# Substitutions in a nanobody against citrate lyase holo-[acyl-carrier protein] synthase

The target, from Sulfurospirillum: MKSNSWLNEVLENREARVEKQTTLRKKYNLPVLSLTINIPGEIKKTPEALVVFEAALSCIEGLGINIAEKILTCKKTGYEALFCLHVQASQLKKLTCKIEESHPLGRLMDIDVIDEQGHILSRKSPRKCFVCEENAKVCARARKHSLSELSSYIKQKIDDYQASL

The starting nanobody, numbered sequentially along its chain: QVQLQESGGGLVQAGGSLRLSCAASGSIDRTLDMGWYRQAPGKEREFVATIDWDGDAVYADSVKGRFTISRDNAKNTVYLQMNSLKPEDTAVYYCAVGLAGIYWYDDSLSYWGQGTQVTVSS

All structures and binding outcomes here were predicted, not measured.

## Position 103 in CDR3

The first variant was Y103→S. The binder's Y103 had packed against target R107, F130 and A136 and hydrogen-bonded to the R107 backbone. The predicted verdict on binding was neutral, so tyrosine stayed. Serine made no lasting contact, but binder Y105 and D106 found hydrogen bonds to the target backbone at C139 and E42, which may have compensated.

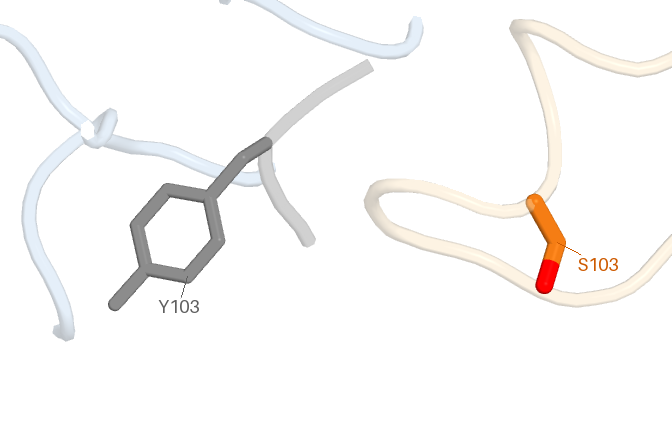
Y103→S, with the old binder laid onto the new pose, the old side chain gray and the new one orange; target residues, blue in close-ups, are too distant to appear. The close-ups each come from a single predicted structure, whose polar contacts are dashed; the text follows the consensus of the predictions, so the two can differ.

Y103→I placed a branched aliphatic side chain at the same site. For this variant, predicted binding deteriorated. No reliable binding pose emerged. Isoleucine may have been unable either to mimic the flat ring or to permit the rearrangement seen with serine.

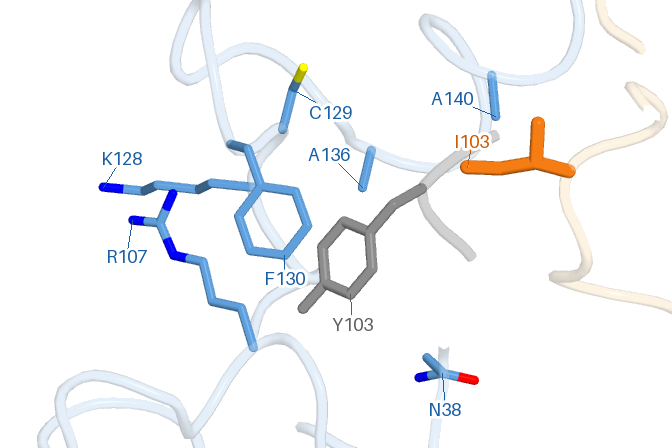
Y103→I laid onto the earlier pose, near target N38, R107, F130 and A136.

L32→I + Y103→F + Y111→F altered two further contacts: L32 in CDR1 had touched target L11, while Y111 in CDR3 had packed on N4 and L7 and hydrogen-bonded to N8. Carrying these substitutions, the binder was expected to attach less firmly. Its placement was uncertain, and although two hydroxyls were gone, no single change could be blamed.

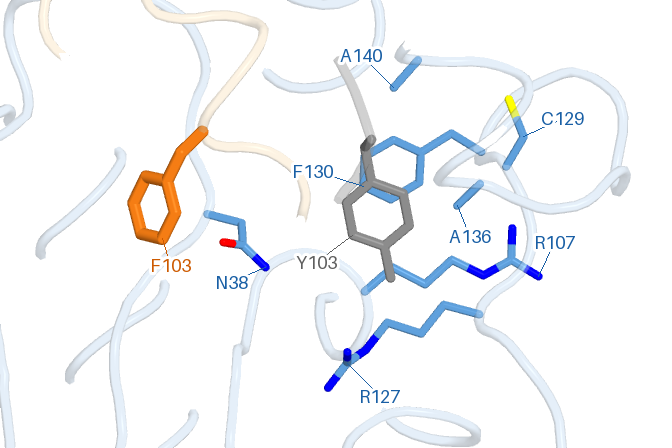
Y103→F laid onto the earlier pose, near target R107, R127, F130 and A136.

Y103→L again replaced the ring that lay against target R107, F130 and A136. Against the working design, still the starting sequence, it likely lost on predicted binding. As with isoleucine, the pose was unresolved, suggesting that hydrophobic bulk alone did not suit this site.

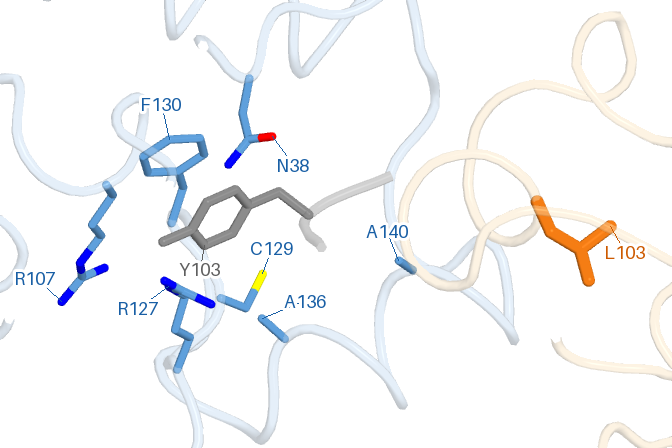
Y103→L laid onto the earlier pose, near target R107, R127, F130 and A136.

## Around target R141

D33→Y replaced a CDR1 aspartate that had formed a salt bridge with target R141. Predicted affinity improved, and this became the working design. Y33 packed against R141, while binder Y103 and Y105 gained hydrogen bonds to target R127 and R143. An aromatic ring can lie favorably along arginine, and here that packing and the new bonds apparently outweighed the lost charge pair.

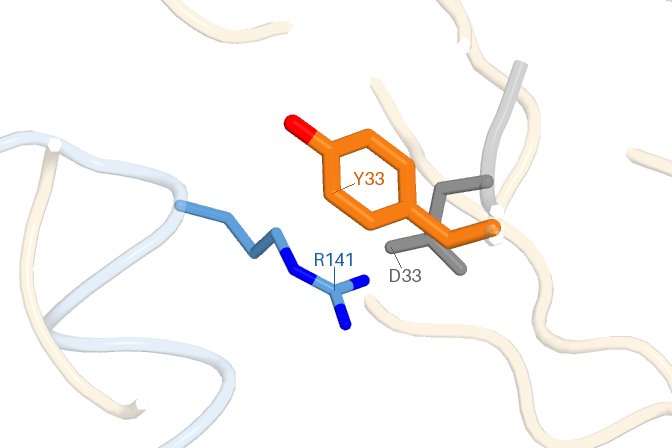
D33→Y beside target R141.

R30→L + G98→E changed a residue in CDR1 and one in CDR3, neither in steady contact with the target. According to the prediction, the pair made the binder better at holding the target, and both were kept. L30 remained out of contact, but E98 formed a salt bridge with target R141. Binder Y33 now touched target K137, and binder D54 hydrogen-bonded to S122. Pairing R141 with an acid again was a plausible cause, although neither substitution was tried alone.

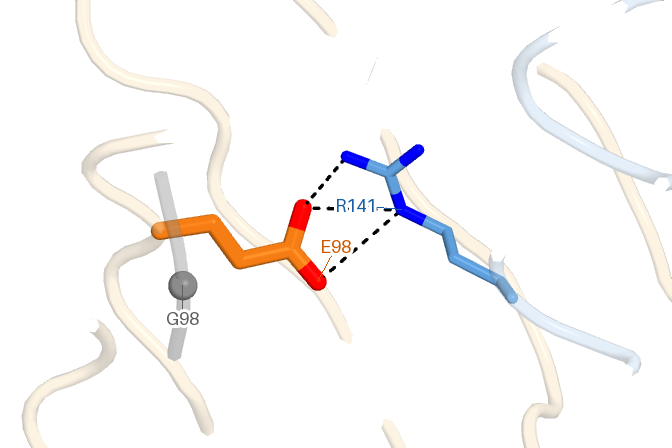
G98→E beside target R141.

## The target's N-terminal region and the CDR2 contacts

T50→E + S108→G + Y111→D came next. T50 in CDR2 had packed on target R141, S108 in CDR3 on M1 and K2, and Y111 on L7 and L11, with a hydrogen bond to N8. The computed verdict was strongly unfavorable, and no dependable pose was found. Aspartate would be a poor partner for two leucines, but the other changes may also have contributed.

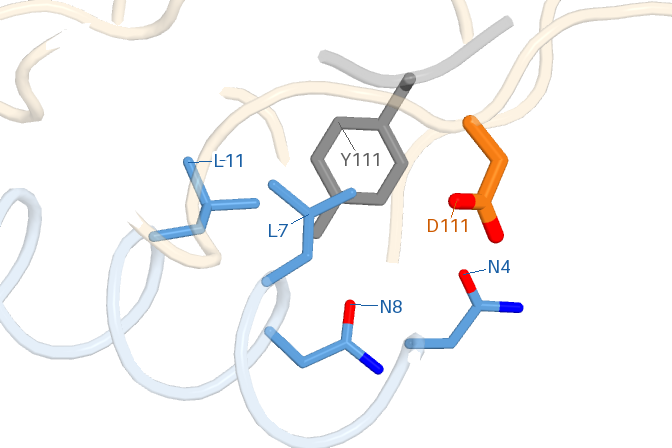
Y111→D laid onto the earlier pose, near target N4, L7, N8 and L11.

S110→N enlarged a CDR3 residue that had only grazed target L7. For this variant, the model indicated that binding probably deteriorated. N110 brushed target N4, and the whole binder shifted: its first two residues hydrogen-bonded to N8, while Y33 left target K137 and F47 left R141. The loss seemed to come from this repositioning.

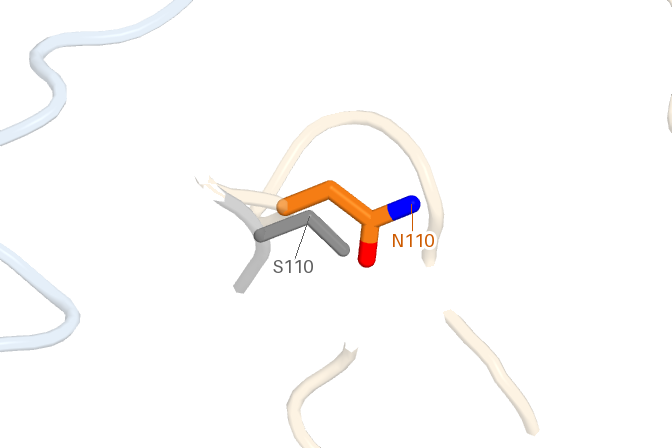
S110→N, with the old binder laid onto the new pose and no target residue close enough to draw.

W53→Y + V58→I altered CDR2, where W53 had rested on target I120 and V58 on K137 and V138. With these substitutions, the binder was predicted to attach less firmly. I58 additionally reached target R141, but Y53 made no stable contact, and binder D29 and D56 lost salt bridges to target R14 and K137. The smaller ring may have loosened this edge.

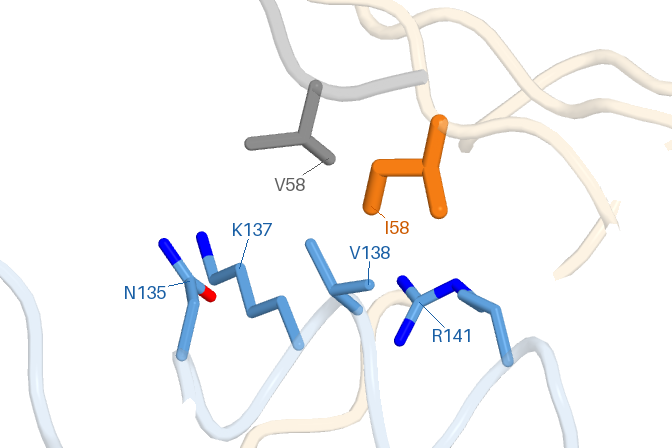
V58→I among target N135, K137, V138 and R141.

## Along CDR3

G101→Y + I102→Q changed the middle of the loop. The G101 backbone had hydrogen-bonded to target R141, while I102 had packed on R127 and shared a backbone hydrogen bond with K137. The pair was predicted to lose to the working design. Q102 preserved both of its contacts, whereas Y101 held none. Glycine allows backbone angles that other residues resist, which may have been needed to reach R141.

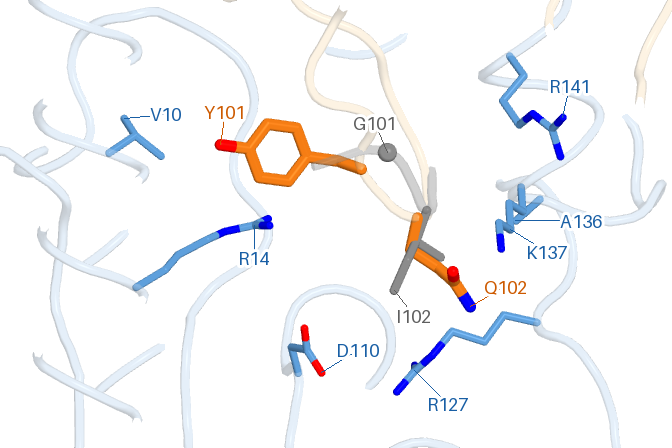
G101→Y + I102→Q near target R14, R127, K137 and R141.

L99→P + S108→L replaced a leucine lying on target L7, V10 and L11 and the serine beside M1 and K2. Modelled affinity was severely compromised. P99 touched L7, L11 and R14, and L108 kept only K2. Binder D29 and T31 lost their polar contacts with target R14. Proline may have distorted the loop, though its effect could not be separated from that of L108.

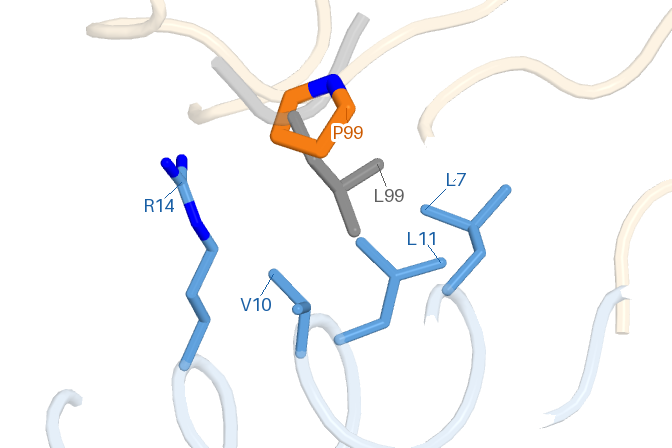
L99→P beside target L7, V10, L11 and R14.

L32→Y + S108→L paired the same serine substitution with a change at L32, which by then packed on target R14. The prediction made this binder much worse at holding the target. Y32 still touched R14 and L108 again reached only K2, while binder W104 lost target I154 and Y105 lost R141. Two large drops shared L108, making it a suspect without isolating it.

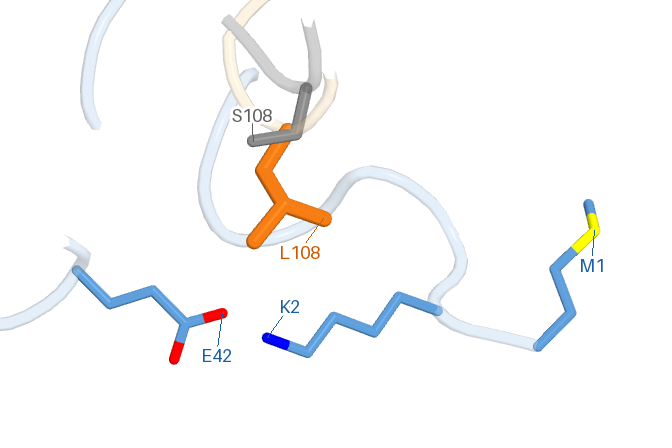
S108→L near target M1, K2 and E42.

S108→A removed just the hydroxyl from the serine next to target M1 and K2. The predicted verdict was unfavorable. A108 lost both contacts and scarcely reached target L7, and binder Y105 came off A140. Since every variant with glycine, leucine or alanine here had fared worse, a small polar side chain seemed to be preferred.

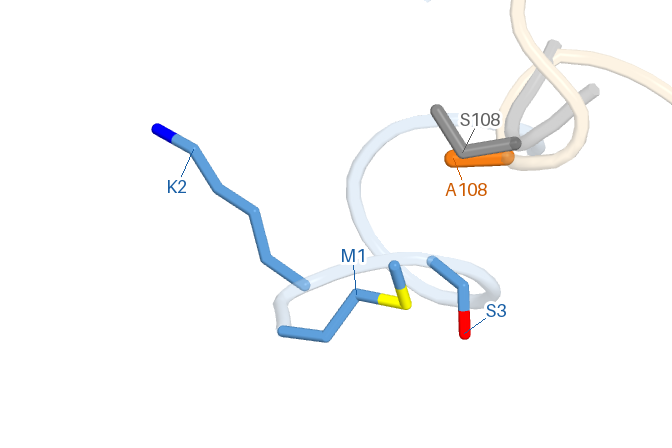
S108→A near target M1, K2 and S3.

I102→T + Y103→W changed the isoleucine contacting target R127 and K137 and the tyrosine then enclosed by N38, R107, R127, F130 and A136. For this variant, predicted binding deteriorated sharply. W103 reached target L108, L150 and I154, but T102 only skimmed A140, neither touched R127, and binder W104 lost I154. The larger ring may have displaced its neighbors, or threonine may have failed to anchor the loop.

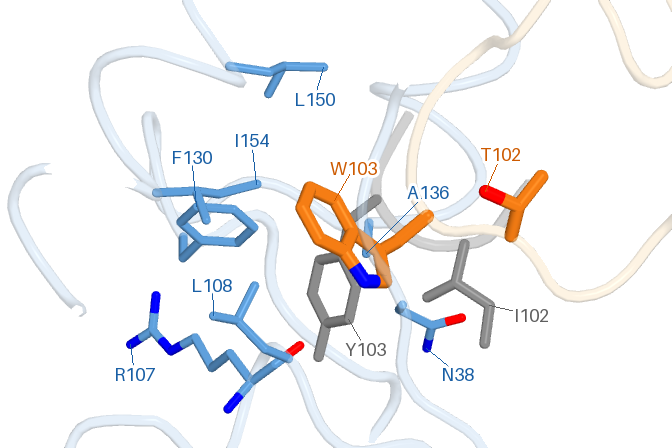
I102→T + Y103→W near target N38, R107, F130, A136, L150 and I154.

## Around target K137, R14 and R143

Y33→D + D54→S + S110→N involved all three CDRs. Y33 had packed on target K137, D54 had hydrogen-bonded to S122, and S110 had lightly touched L7. Carrying all three, the binder was expected to attach more firmly, and it became the working design. S54 and N110 made only marginal contacts. D33 formed a salt bridge with target K137 as binder D56 lost its own, and framework D61 paired with target K144.

Aspartate at 33 had earlier been bettered by tyrosine, but with E98 now serving R141, it was apparently free to take a different partner. S110→N had been unfavorable alone, so context may have mattered there too. No one substitution could be credited.

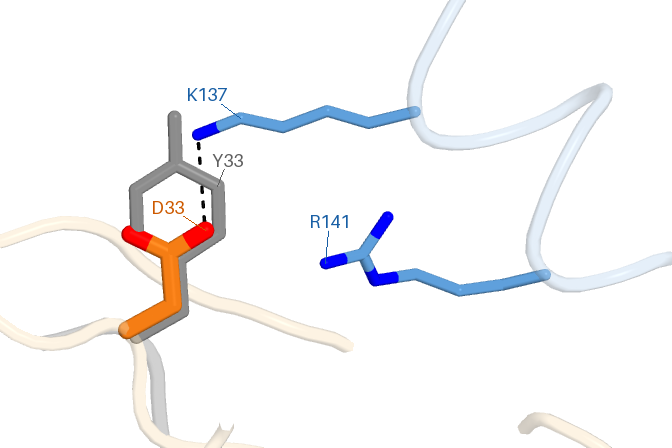
Y33→D beside target K137 and R141.

D29→L + Y105→H replaced a CDR1 aspartate paired with target R14 and a CDR3 tyrosine spanning A140, R141 and R143. Against the working design, the model ranked it a likely loss. L29 packed on target L11, H105 retained only R143, and binder Y111 lost its hydrogen bond to N8. The new hydrophobic contact probably could not repay a salt bridge and the broader ring's coverage.

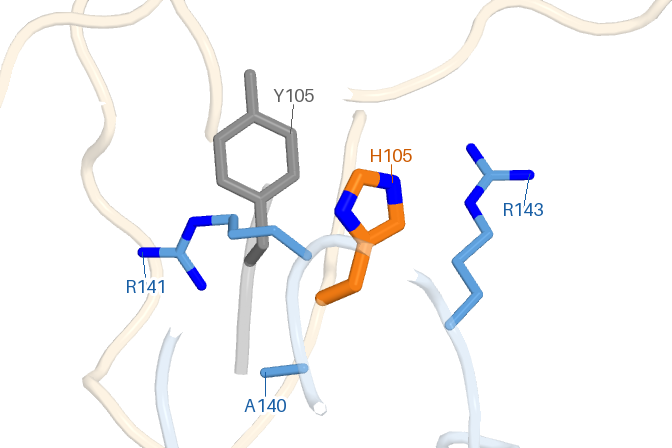
Y105→H beside target A140, R141 and R143.

## The pocket beside target F130

Y103→F removed the hydroxyl from a tyrosine that packed on target N38, R107, R127, F130 and A136 and hydrogen-bonded to the R107 backbone. Predicted affinity was essentially unaltered, and tyrosine was retained. F103 kept all the packing without the hydrogen bond, suggesting that the ring mattered more than its hydroxyl in this setting.

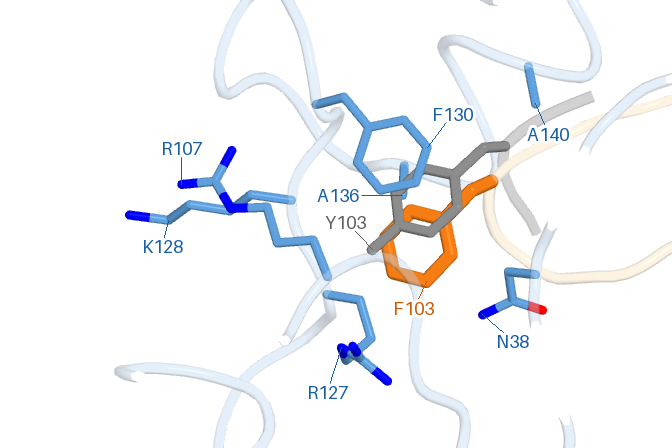
Y103→F among target N38, R107, R127, F130 and A136.

## What the predictions favor

The best design overall carried R30→L + D54→S + G98→E + S110→N, with position 33 back at aspartate. It ranked far above the start and had a confidently predicted interface.

Its sequence: QVQLQESGGGLVQAGGSLRLSCAASGSIDLTLDMGWYRQAPGKEREFVATIDWSGDAVYADSVKGRFTISRDNAKNTVYLQMNSLKPEDTAVYYCAVELAGIYWYDDSLNYWGQGTQVTVSS

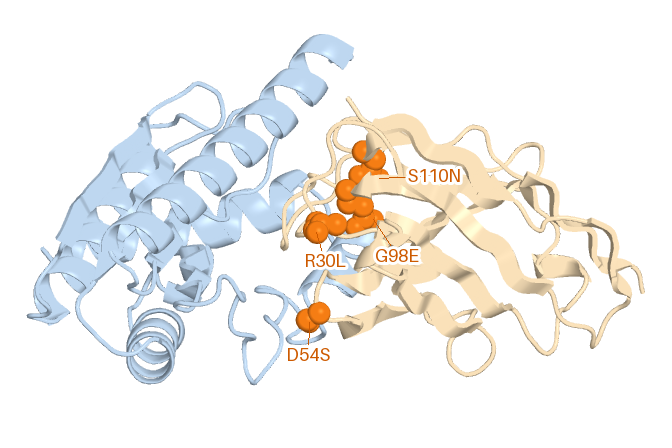
The final complex, with the target pale blue, the binder pale orange and side chains that differ from the start as orange spheres.

The predictions favored acidic side chains facing the target's basic residues: binder D29 with R14, D33 with K137, D61 with K144, E98 with R141 and D107 with R143. Around these, nonpolar and aromatic residues supplied packing. Binder L99 and Y111 covered target L7 and L11, W53 met I120, I102 met R127, W104 lay on P40, L147 and L150, and Y105 spanned A140, R141 and R143. Several of these roles were inferred only from contacts or combined substitutions.

At binder position 103, tyrosine or phenylalanine suited the pocket, serine was tolerated in the starting design, and isoleucine and leucine were disfavored. The predictions also favored keeping serine at 108 and, less certainly, glycine at 101. Changes to avoid, each seen only in combination, included proline at 99, leucine at 108, aspartate at 111 and tryptophan at 103 alongside threonine at 102.